Engineer: Which surface of the target, ferredoxin, does this 88-residue minibinder cover?

Analyst: A mostly helical face, where the binder's strands lie across hydrophobic side chains bordered by polar and charged ones. The structures and changes in binding we discuss are all predictions, not measurements.

Engineer: The target sequence is MPGPDLLKRNPSNRLPGGSRRPVFGGRGTGYPPGVTTTTTSQQELIKFLEDRFACAQACTECARECALRASLVDPDGPEAEEKTRRKGIMCAEVCDATCRALSEEANLDEAAIRLQVEWCRTVALECARAFDASSGAQDGAEACRACARACTDFLATLR

The starting binder is MLDASADEELLLIRRSKNGFWMIAVLDPDDRIVELKMGRFSEEEVEEIIENAASGAEVVEEFESENGTIRIFTSKKHKDRFVYVVPKR

Predicted starting complex, target first:
């Protein structure tokens, strides 16, 4: 018999894992400068959120591909494969951090997120080159390049 | 004008084919109040959508690069909700 727990809801009207923020009242003291919106700006805001979403998705997909590649490396295999595995692990960690930053920060510090996403793009491109030189790593290389493209597209929304 | 009603926040829900979601809460001035992205089960997402859209009517619909954007109002909580239907 399925338990009613599957239909249980938090008493708050908030999203899963989210917390409600004051809409205003303290606005004059802590007003974030981020995206300032009007009716035309609503379409620009949605584009920004879509590119932000696409970037976070590409980062987590890249991290997963790099982790899958690492799990397949023979620990007794060639040293070149082990070096490529370690570069993939580094890329996965940076991409996971970037995805988290894009996913959990309602109001981005534009300077900080630009640095993080630029770093992520750099690491992804370096990892793609490493995978290009490695036999059987084409899936990882393509995921890294897709991540770098998504980073570029997101960075363009910051201007 | 100061409005203390927290129930006027908007929800934006975005889904990809691979189960990665965005749920964003916007205030009436279209500022991002809360953002959560990640992998949610279809049951979790269906509950969020069902709760957000309960008694809601589609107010506005337009196309984007990643799918159709639908904006809802909720009669129950006076919220505006935004839902993105990804392209298949």
């Amino acid at each position: 018999m399925p338990g009613p727990d599957l239909l249980k809801r938090n008493p708050s009207n908030r999203l899963p894992g989210g917390s409600r923020r004051p809409v205003f009242g303290g606005r004059g003291t802590g007003y974030p400068p981020g995206v300032t919106t009007t009716t035309t700006s609503q379409q620009e805001l949605i584009k920004f959120l879509e590119d932000r979403f696409a970037c976070a998705q590409a980062c987590t997909e890249c991290a997963r591909e790099c982790a899958l590649r690492a799990s397949l490396v023979d620990p007794d295999g060639p040293e070149a494969e082990e070096k490529t595995r370690r570069k993939g692990i580094m890329c996965a960690e940076v991409c996971d951090a970037t995805c988290r930053a894009l996913s959990e920060e309602a109001n981005l510090d534009e300077a900080a997120i630009r640095l993080q996403v630029e770093w992520c793009r750099t690491v992804a491109l370096e990892c793609a080159r490493a995978f290009d030189a490695s036999s059987g790593a084409q899936d990882g290389a393509e995921a890294c390049r897709a991540c770098a493209r998504a980073c570029t597209d997101f960075l363009a929304t910051l201007r | 004008m100061l409005d203390a009603s927290a129930d006027e926040e908007l929800l934006l829900i975005r889904r990809s084919k691979n189960g990665f979601w965005m749920i964003a809460v916007l205030d009436p001035d279209d500022r991002i109040v809360e953002l959560k992205m990640g992998r949610f089960s279809e049951e979790e997402v269906e509950e969020i959508i069902e709760n957000a859209a309960s008694g809601a009517e589609v107010v506005e619909e337009f196309e984007s690069e990643n799918g159709t954007i639908r904006i809802f109002t909720s009669k129950k909580h006076k919220d505006r909700f935004v839902y993105v239907v990804p392209k298949r």

Step one combines E9→Q and L35→V. What do the old residues touch?

Analyst: Binder E9 grazes target R14, and L35 rests on target R52. The pair scores level with the start, which remains the baseline. Q9 has no lasting contact, while V35 keeps R52 and adds A106 in a shifted pose, so a smaller hydrophobic residue seems tolerable there.

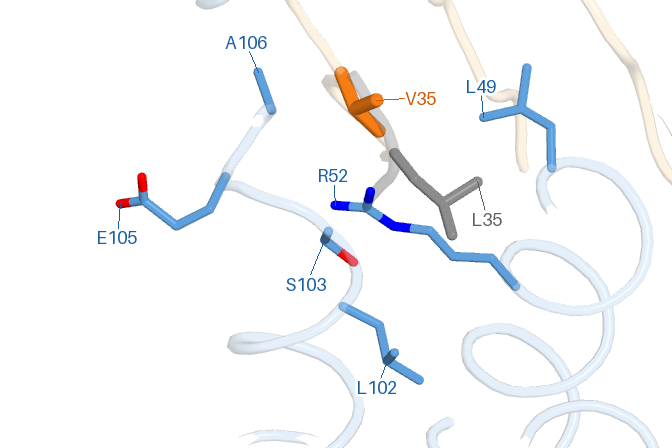
L35→V near target R52, S103 and A106, with the old side chain gray, the new one orange and target residues blue. Throughout, dashed lines are the polar contacts of just the one model drawn; some don't hold up in repeat predictions, and the text doesn't count them.

Engineer: What about A24→Q, on the second strand?

Analyst: A24 has no persistent target contact, yet the mutation ranks far lower, and the binder cannot be placed reliably. Target L49 lies nearby, so a longer, polar side chain may crowd a hydrophobic spot.

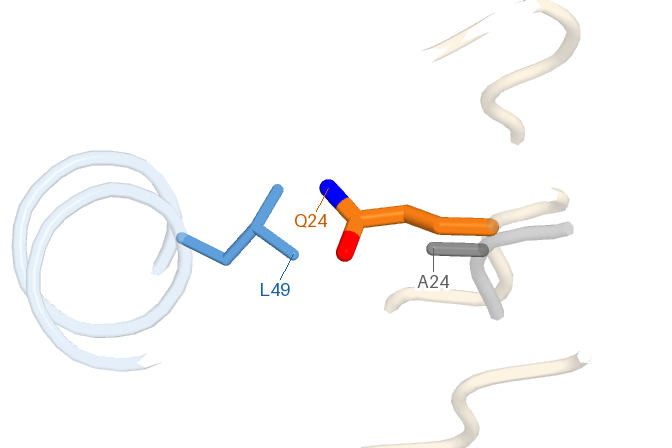
A24→Q beside target L49, with the variant laid onto the earlier pose.

Engineer: And F20→N, on the same strand?

Analyst: Binder F20 nestles among target F53, A56, Q57, T60 and C99. The change is predicted to destabilize the complex, and the pose becomes uncertain. A small amide probably cannot replace the ring's broad nonpolar surface.

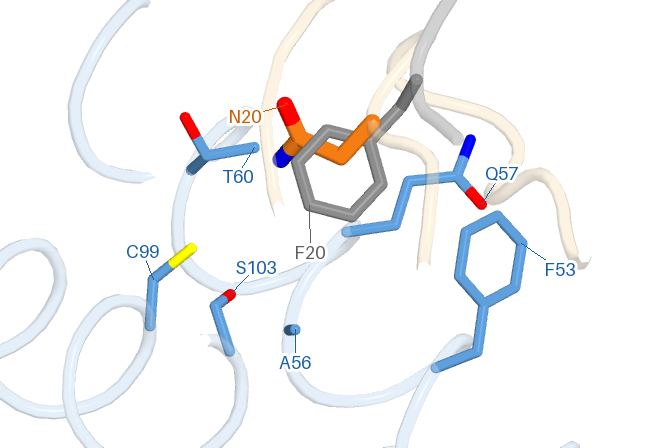
F20→N near target F53, A56, Q57, T60 and C99, overlaid on the earlier pose.

Engineer: Suppose F20→Y comes with E47→R.

Analyst: F20 fills that same pocket, while E47, on the binder's second helix, holds no target residue. This scores below the baseline, again without a dependable pose. The added hydroxyl may fit poorly, though R47 could share the blame.

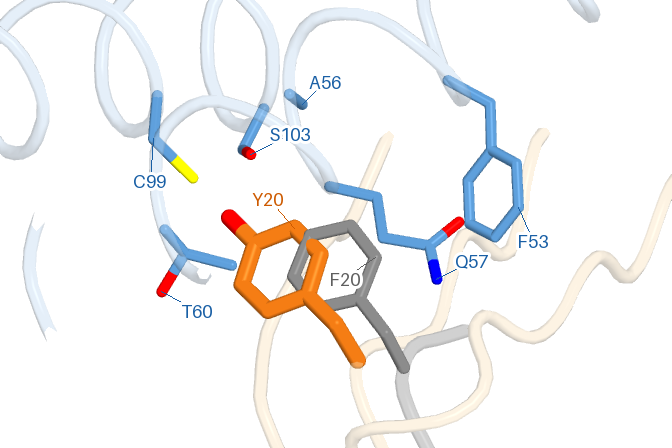
F20→Y near target F53, A56 and C99, overlaid on the earlier pose.

Engineer: How about A4→V with F20→I?

Analyst: A4, in the first helix, has no regular partner, unlike F20 in its pocket. The variant ranks lower and its placement is unclear. V4 complicates the reading, but all the replacements at 20 suggest that the site prefers a flat, wholly nonpolar ring.

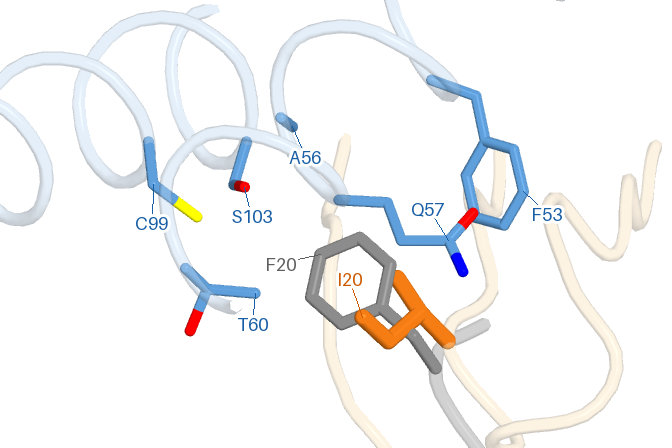
F20→I near target F53, T60 and C99, overlaid on the earlier pose.

Engineer: The next step pairs D3→T with E50→Y.

Analyst: Both are binder helix residues without a firm hold on the target. The ranking hardly moves. As the pose shifts, T3 meets target T38 and Q42, while Y50 finds no partner. Extra contacts evidently need not improve predicted binding.

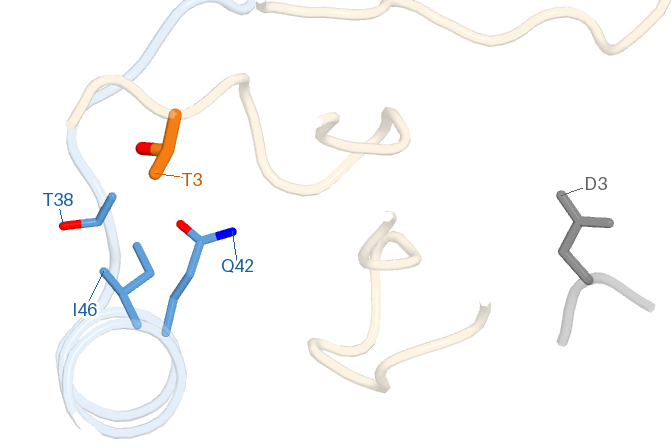
D3→T near target T38, Q42 and I46, with the old binder laid onto the new pose.

Engineer: What does D3→E do alone?

Analyst: D3 has no settled contact, and the variant scores about even with the baseline, which is still the start. E3 keeps the charge and also engages nothing, which may explain the tie.

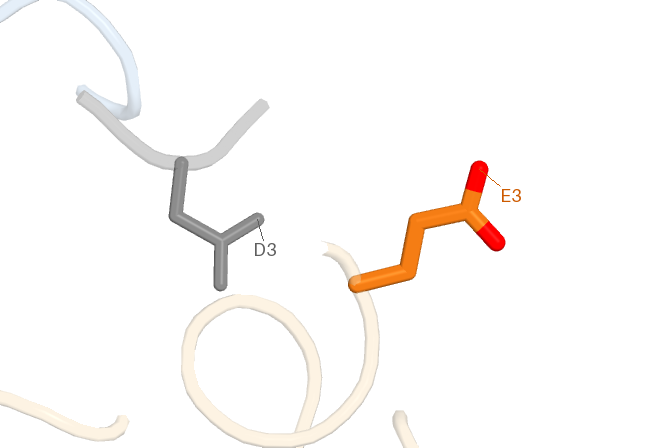
D3→E, with the old binder laid onto the new pose and no target residue close enough to draw.

Engineer: Then W21→A, on the second strand?

Analyst: W21 only brushes target F53. The mutation is predicted to stabilize the complex and becomes the baseline. A21 also just brushes F53, but the binder sits differently. Removing bulk may let the sheet settle better, though the contacts do not establish why.

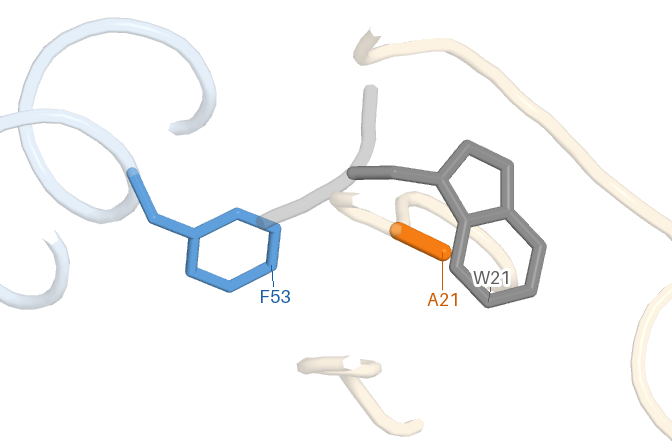
W21→A beside target F53.

Engineer: On that baseline, what about E9→V and D29→N?

Analyst: Neither loop residue has a stable contact here. Together they leave the ranking essentially unchanged and are not kept. In a different pose, V9 stays free and N29 skims target M1 and G3, probably too lightly to matter.

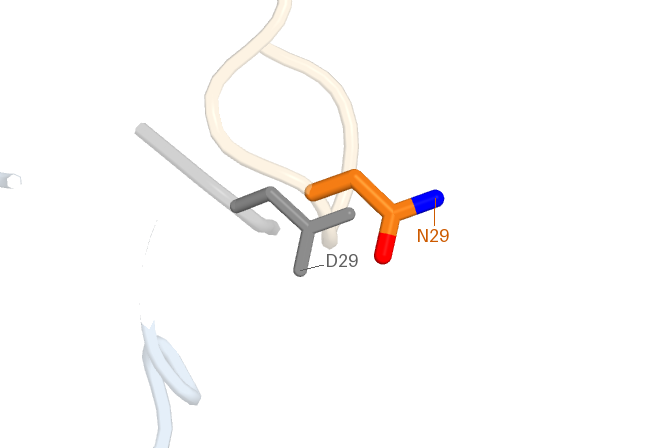
D29→N, with the old binder laid onto the new pose and no target residue within drawing range.

Engineer: Next come R14→I and D30→N.

Analyst: Binder R14, on the first strand, forms a salt bridge with target E50 and leans on F53. D30, in a loop, lies against target Q42 and hydrogen-bonds to it. The pair scores above the baseline and is carried forward. The pose changes, with I14 against E50 and F53, and N30 still against Q42. Isoleucine may suit the aromatic ring well enough to offset the lost salt bridge, but neither mutation can be credited alone.

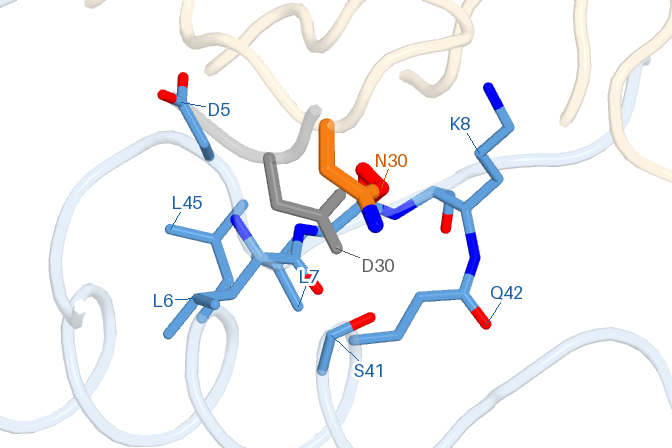
D30→N near target S41, Q42 and L45, with the old binder laid onto the new pose.

Engineer: Does reversing a charge with R31→E matter?

Analyst: R31 sits in a loop with no consistent partner. The variant ranks alongside the baseline, which stays. Although the pose differs, E31 finds no partner either, so this charge seems unimportant.

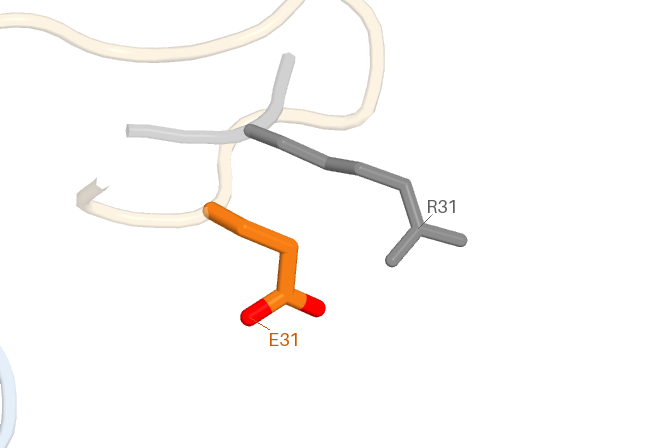
R31→E, with the old binder laid onto the new pose and no target residue near enough to show.

Engineer: And N30→L with E46→W?

Analyst: N30 touches target Q42, while E46, on the binder's second helix, has no regular contact. Predicted stability stays about the same, so neither is adopted. In another pose, L30 still touches Q42 and W46 goes unused. Position 30 apparently accepts a nonpolar side chain too.

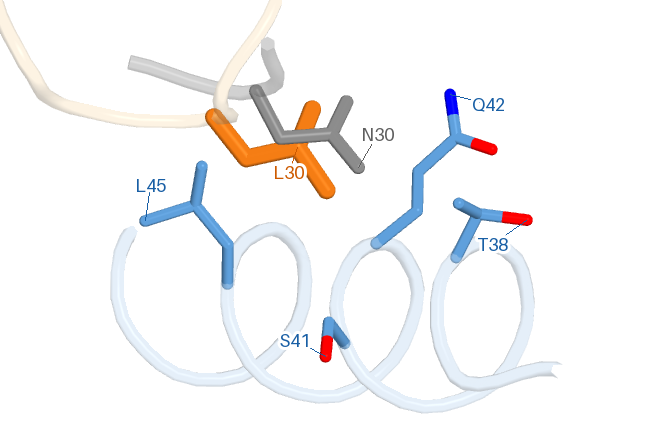
N30→L near target S41, Q42 and L45, with the old binder laid onto the new pose.

Engineer: What happens with M1→E and E65→R?

Analyst: Neither loop residue keeps a target contact in this baseline, although E65 paired with target K47 at the start. The variant ranks higher and becomes the new baseline. Its pose shifts, but E1 and R65 make no lasting contacts, so the gain has no direct explanation and cannot be assigned to either.

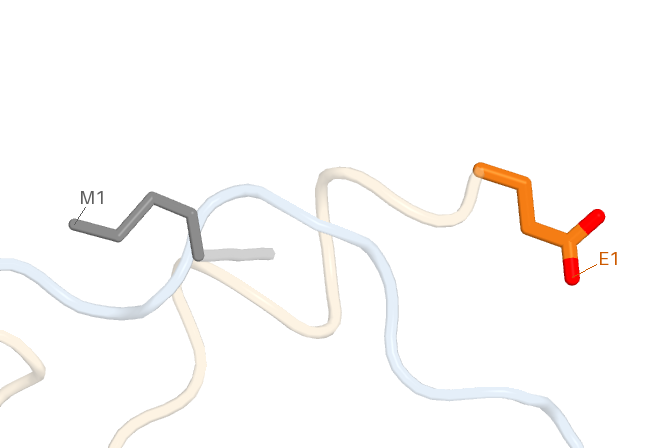
M1→E, with the old binder laid onto the new pose and no target residue close enough to draw.

Engineer: How does V33→L fare, on the third strand?

Analyst: V33 makes only glancing contact with target A106. Leucine scores below the baseline. It touches A106 just as lightly, but the pose shifts and binder N66 loses target F53 and A54. Valine's branching near the backbone suits strands and may help hold the sheet in place.

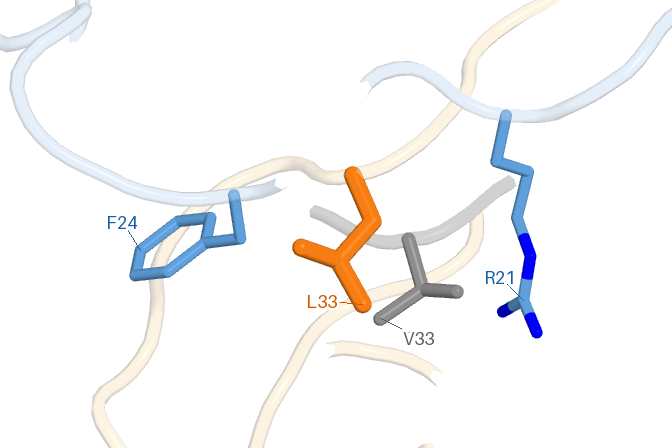
V33→L near target R21 and F24, with the old binder laid onto the new pose.

Engineer: Consider I14→K with P28→R.

Analyst: I14 lies against target E50 and F53, while P28 is a loop residue without a steady partner. This pair is predicted to destabilize the complex greatly. K14 keeps F53 but loses E50 despite their opposite charges, and R28 engages nothing. Binder F62 gains target I46, while N66 loses F53 and A54. Lysine may cover the patch less well, or removing proline may loosen the loop; the two effects cannot be separated.

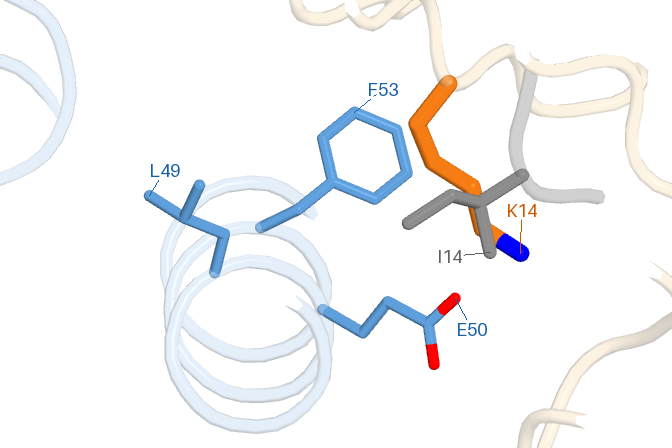
I14→K near target L49, E50 and F53.

Engineer: What about D29→N by itself?

Analyst: D29 has no enduring target contact. The mutation ranks lower, so the baseline stands. N29 has none either, but the binder shifts, gaining target L6, L7 and T38 while N66 again loses F53 and A54. The cost may come from that shift. With E9→V on an earlier baseline, this mutation made little difference, so context seems to matter.

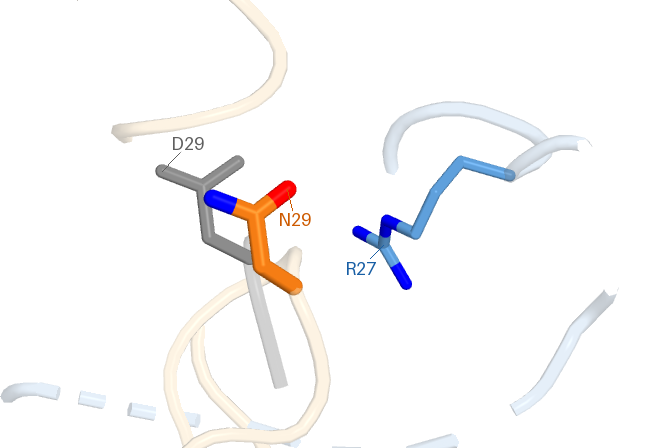
D29→N near target R27, with the old binder laid onto the new pose.

Engineer: Which design comes out best overall?

Analyst: The one carrying M1→E, R14→I, W21→A, D30→N and E65→R. It ranks far higher than the start, and its interface is predicted with confidence.

Its sequence is ELDASADEELLLIIRSKNGFAMIAVLDPDNRIVELKMGRFSEEEVEEIIENAASGAEVVEEFESRNGTIRIFTSKKHKDRFVYVVPKR

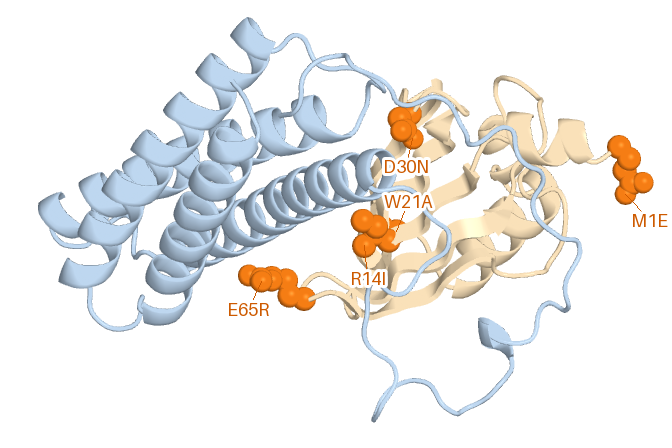
The final complex, with the target pale blue, the binder pale orange and side chains that differ from the start as orange spheres.

Engineer: So what does this target want from a binder?

Analyst: The predictions favor a hydrophobic sheet across target L45, I46, L49 and F53. Binder F20 fills the pocket beside F53, flanked by M22, M37 and I14, while L12, L26, I32 and L35 extend the nonpolar cover. M37 also makes a backbone hydrogen bond with target S103.

Polar residues line the modelled rim: binder S16 bonds to target Q57, N30 to S41 and S64 to E50, while R39 pairs with E61. N66 lies against target F53 and A54, and each variant that loses those contacts ranks lower.

The predictions favor keeping phenylalanine at 20, alanine at 21 and 24, valine at 33 and aspartate at 29. They argue against glutamine at 24, against lysine at 14 combined with arginine at 28, and against adding peripheral contacts at the expense of those around target F53.